Variants of an antibody Fv against a DUF3006 protein

The target was a DUF3006 domain-containing protein from Bacillaceae. The site addressed by the antibody Fv comprised two stretches of its chain, taking in strands, loops and a short helix.

Target sequence: MGKKQAVLDRIEDGQWAVLLVGEEEKEVILPIQKVPPKSKEGDWFIVTFVEDTVSSVVLDEEKTTSMQSSIQSKLQQLKKKKQSRYKNEK

Starting Fv: VH: QVQLVQSGAEVKKPGSSVKVSCKASGGTLRDLNIHWVRQAPGQGLEWMGEILQKYKYKDYNQRFKGRVTITADESTSTAYMELSSLRSEDTAVYYCARGVRLGKSLVLDIWGQGTLVTVSS VL: DIVMTQTPLSLSVTPGQPASISCRSSQSLLRSEDKVNLHWYLQKPGQSPQLLIYEVSKRASGVPDRFSGSGSGTDFTLKISRVEAEDVGVYYCMQTLRFPLTFGQGTKLEIK

All structures and binding outcomes described here were predicted by computer, and none was measured. Residues are numbered sequentially along each chain, without an antibody numbering scheme.

In the starting model, VH Asn33, Leu52, Tyr55 and Tyr57 gathered around target Trp16, and VH Asp59 paired with target Lys34. VH Arg101 lay against target Gly14, while the VL loops met the target between Pro31 and Lys38. Each trial made one mutation in the current lead, the best design up to that point.

Trial 1. Following VL Lys35Tyr, the complex was predicted to be more stable, and the variant became the current lead. Neither the lysine nor the tyrosine at this CDR-L1 position made a steady contact with the target, so the contacts did not explain the gain.

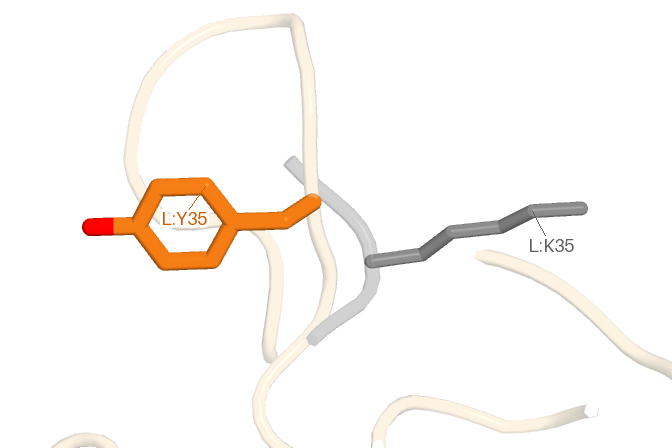
VL Lys35Tyr is shown with the old side chain in gray and the new one in orange; target residues, blue in close-ups, were too distant to be drawn. Only one of the repeated predictions is pictured each time, with dashes for its possible hydrogen bonds; only those that persist from model to model count as bonds in the text.

Trial 2. The VH Asn33Ile variant was set against the current lead, and its predicted binding was far inferior. The CDR-H1 asparagine had only grazed target Trp16, yet with isoleucine the Fv could not be placed reliably on the target. A nonpolar side chain that branches next to the backbone may have been a poor fit here.

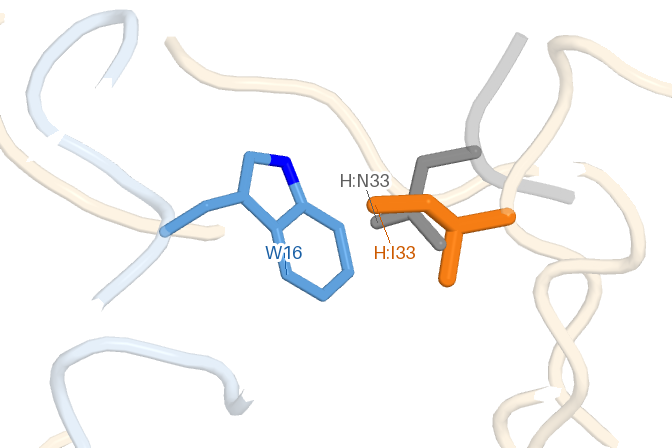
VH Asn33Ile is shown beside target Trp16.

Trial 3. For VH Arg101Asp, the computed change in binding was a large decrease. The arginine, in CDR-H3, had rested against target Gly14, and the variant had no dependable binding arrangement. The mutation put a negative charge near target Glu12 and Asp13, making repulsion a plausible cause.

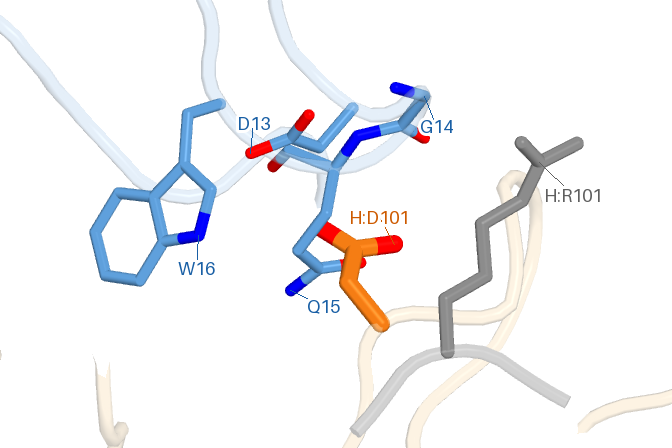
VH Arg101Asp is overlaid on the earlier design's pose, with target Asp13, Gly14, Gln15 and Trp16.

Trial 4. VH Lys54Asn was expected to weaken binding greatly. The CDR-H2 lysine had formed a salt bridge with target Asp13, and after the mutation the structure of the complex was uncertain. Asparagine is shorter and uncharged, so the result suggested that this acidic loop favored a positive partner within reach.

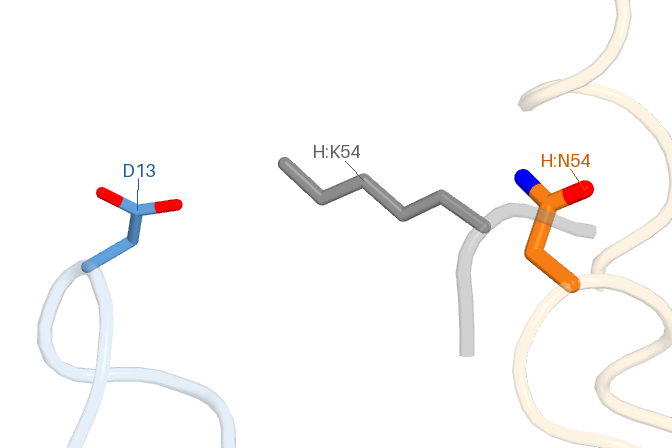
VH Lys54Asn is shown with target Asp13.

Trial 5. After VL Glu33Tyr, the modelled complex was less stable. The glutamate in CDR-L1 had lain against target Lys38 and formed a salt bridge with it, whereas the tyrosine found no lasting contact. A charge pair had apparently been given up with nothing to replace it.

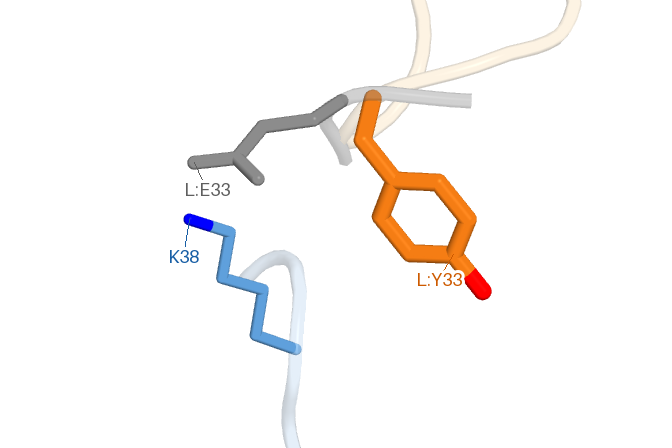
VL Glu33Tyr is shown with target Lys38.

Trial 6. Compared with the current lead, the VH Tyr55Met variant was far inferior in predicted binding. This CDR-H2 tyrosine had packed against target Glu12, Trp16 and Ile29 and hydrogen-bonded to Glu12. No convincing complex emerged with methionine, whose flexible chain probably could not substitute for the broad, rigid ring.

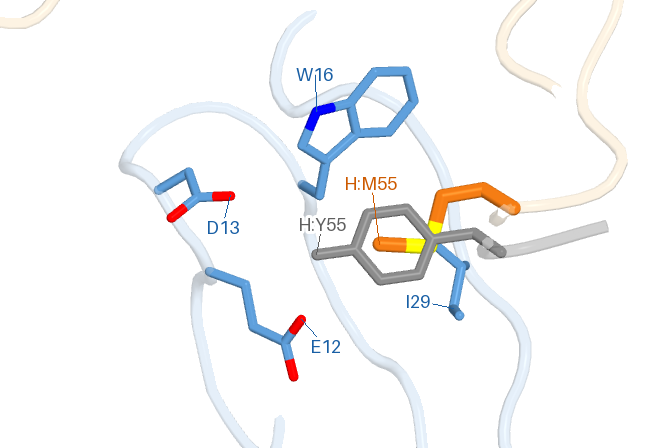
VH Tyr55Met is shown among target Glu12, Asp13, Trp16 and Ile29.

Trial 7. VH Asp59His brought a steep decrease in computed binding. The CDR-H2 aspartate had made a salt bridge with target Lys34, and the variant could not be positioned with confidence. Histidine, being bulkier and mostly neutral, was presumably a poor partner for the lysine.

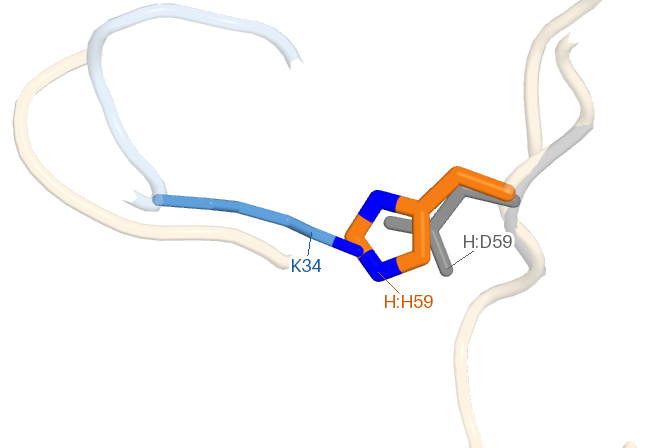
VH Asp59His is overlaid on the earlier design's pose, with target Lys34.

Trial 8. VL Arg31Trp was expected to leave binding about as it was, and it was not carried forward. The CDR-L1 arginine had hydrogen-bonded to the backbone of target Ile32 and Val35 and touched Pro37. Tryptophan instead lay against target Ile32, Gln33 and Pro37, while VH Arg101 gained contact with target Gln15. The added packing seemed to offset the lost hydrogen bonds.

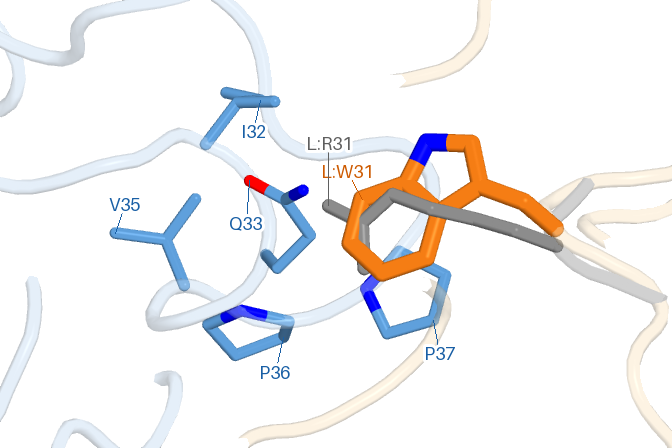
VL Arg31Trp is shown with target Ile32, Gln33, Val35, Pro36 and Pro37.

Trial 9. Following VH Leu52Phe, the complex was predicted to be more stable, and the mutation joined VL Lys35Tyr in the current lead. Both side chains at this CDR-H2 position packed against target Trp16, but an aromatic ring may have matched the flat indole better. Elsewhere, VH Arg101 picked up contact with target Gln15.

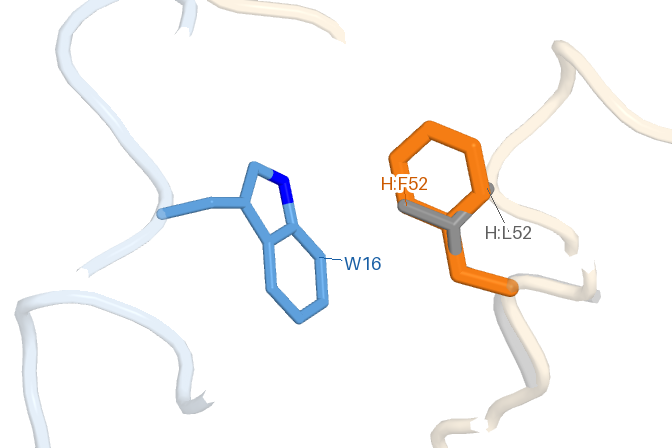
VH Leu52Phe is shown beside target Trp16.

Trial 10. The VH Ser105Ile variant was set against the current lead, and its computed binding was far inferior. The CDR-H3 serine had just brushed target Gln15, and isoleucine left the placement of the Fv unresolved. So light a contact did not explain the loss, although the loop may have lacked room for a larger, nonpolar residue.

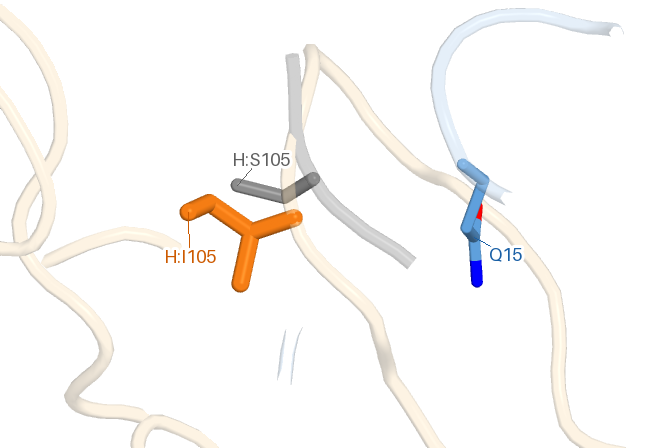
VH Ser105Ile is shown with target Gln15.

Trial 11. For VH Arg101Leu, the predicted change in binding was a decrease. In the current lead, the arginine hydrogen-bonded to the backbone of target Asp13 and lay along Gly14 and Gln15. Leucine kept only the Gln15 contact, and VH Tyr55 lost both its hydrogen bond and its packing with target Glu12. Together with trial 3, this suggested that a positive hydrogen-bond donor suited the position, with a neutral replacement costing less than an acidic one.

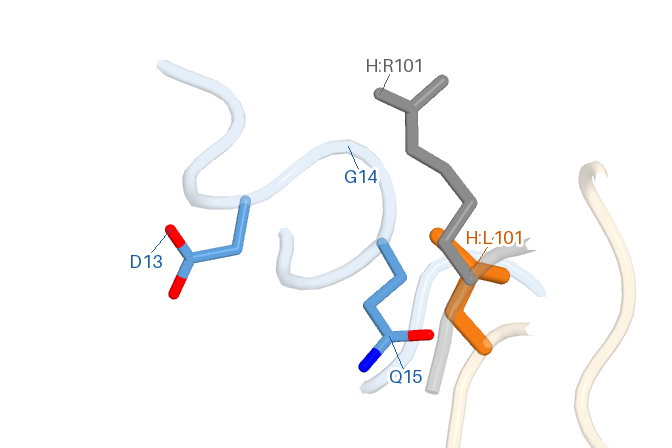
VH Arg101Leu is shown with target Asp13, Gly14 and Gln15.

Trial 12. VH Asn33Arg was expected to improve binding, and it entered the current lead. Arginine packed against target Trp16, which asparagine had scarcely reached, although VH Tyr57 lost contact with target Leu30 and VL Phe99 with target Lys34. Unlike the isoleucine of trial 2, arginine offered a long, flexible chain with a charged tip, possibly allowing a cation–π interaction with the indole.

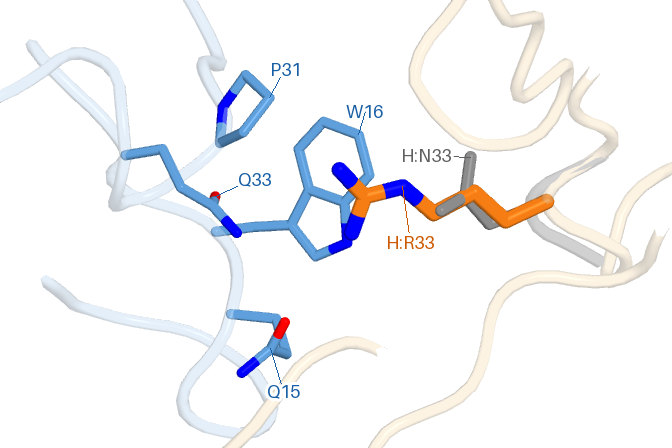
VH Asn33Arg is shown with target Gln15, Trp16, Pro31 and Gln33.

Trial 13. With VH Tyr57Phe, the modelled complex was less stable. Either ring at this CDR-H2 position rested on target Trp16 and Pro31. The variant even added a hydrogen bond from VL Ser32 to the backbone of target Pro37, and contact between VL Phe99 and target Lys34. The hydroxyl appeared to matter, but these contacts did not show why.

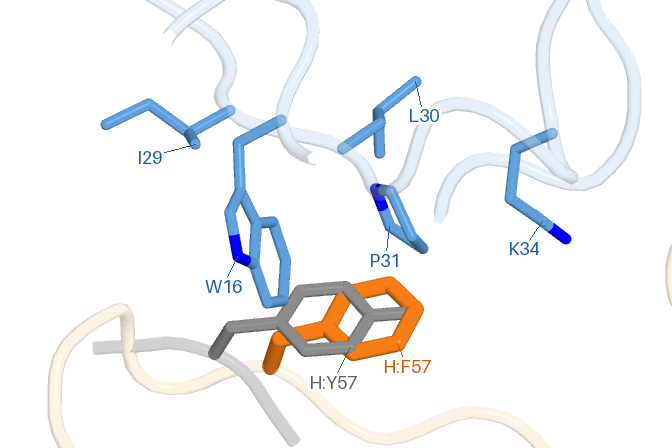
VH Tyr57Phe is shown with target Trp16, Ile29, Leu30, Pro31 and Lys34.

Trial 14. Set against the current lead, the VH Leu106Val variant was inferior in predicted binding. The CDR-H3 leucine had lightly touched target Gln15 and Gln33, whereas valine packed against Gln15 alone. VH Tyr57 regained target Leu30, but the backbone of VL Thr96 lost its hydrogen bond to target Gln33. The shorter side chain may have left that glutamine less well supported.

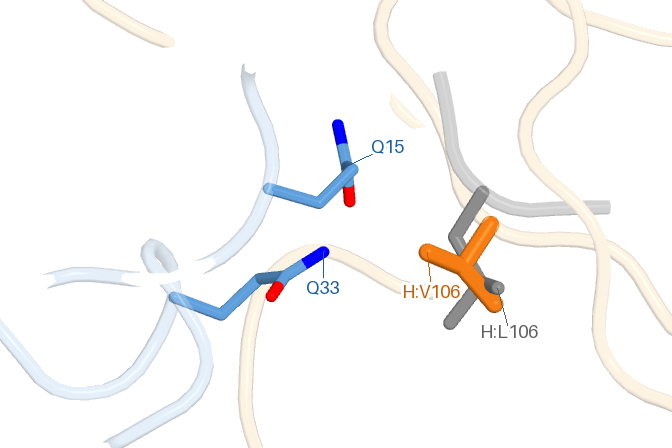
VH Leu106Val is shown with target Gln15 and Gln33.

Trial 15. VL Phe99Leu gave an increase in computed binding and was kept. The CDR-L3 phenylalanine had contacted target Pro31 and Gln33; leucine contacted Gln33 and Lys34 and formed a backbone-to-backbone hydrogen bond with Gln33. Target Gln33 also gained a hydrogen bond from VH Arg33 and packing from VH Leu106, while losing its bond to VL Thr96. VH Tyr57 recovered target Leu30, and VH Tyr55 lost its hydrogen bond to target Glu12. The smaller side chain may have let both chains settle more closely around target Gln33.

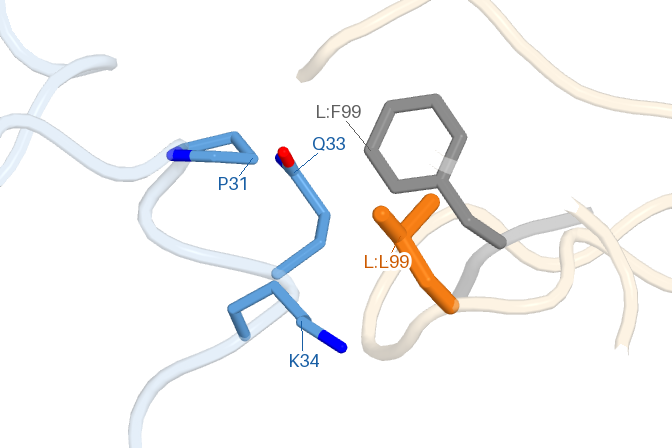
VL Phe99Leu is shown with target Pro31, Gln33 and Lys34.

The best design overall combined VH Asn33Arg and Leu52Phe with VL Lys35Tyr and Phe99Leu. Its predicted binding was far better than that of the starting Fv, and its interface was modelled with confidence.

Final Fv: VH: QVQLVQSGAEVKKPGSSVKVSCKASGGTLRDLRIHWVRQAPGQGLEWMGEIFQKYKYKDYNQRFKGRVTITADESTSTAYMELSSLRSEDTAVYYCARGVRLGKSLVLDIWGQGTLVTVSS VL: DIVMTQTPLSLSVTPGQPASISCRSSQSLLRSEDYVNLHWYLQKPGQSPQLLIYEVSKRASGVPDRFSGSGSGTDFTLKISRVEAEDVGVYYCMQTLRLPLTFGQGTKLEIK

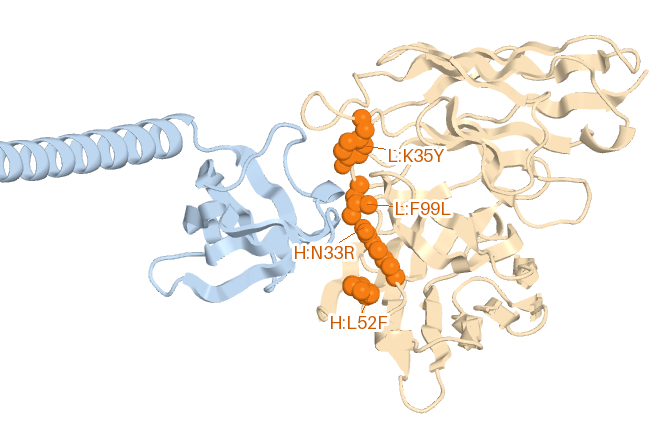
The final complex is shown with the target in pale blue, the Fv in pale orange and the side chains that differ from the start as orange spheres.

For this target, the predictions favored enclosing Trp16 with aromatic rings at VH 52, 55 and 57 and an arginine at VH 33. They also favored complementary charges: VH Lys54 and Arg101 near target Asp13, VH Asp59 opposite target Lys34, and VL Glu33 near target Lys38, although the salt bridges of VH Lys54 and VL Glu33 were not among the final contacts. Leucines at VL 99 and VH 106 suited target Gln33. VL 31 accepted arginine or tryptophan beside target Ile32 and Pro37, and tyrosine was preferred to lysine at VL 35 without a steady contact. The predictions weighed against neutralizing or reversing the complementary charges, placing isoleucine at VH 33 or 105, shortening VH Leu106, and removing the ring of VH Tyr55 or the hydroxyl of VH Tyr57.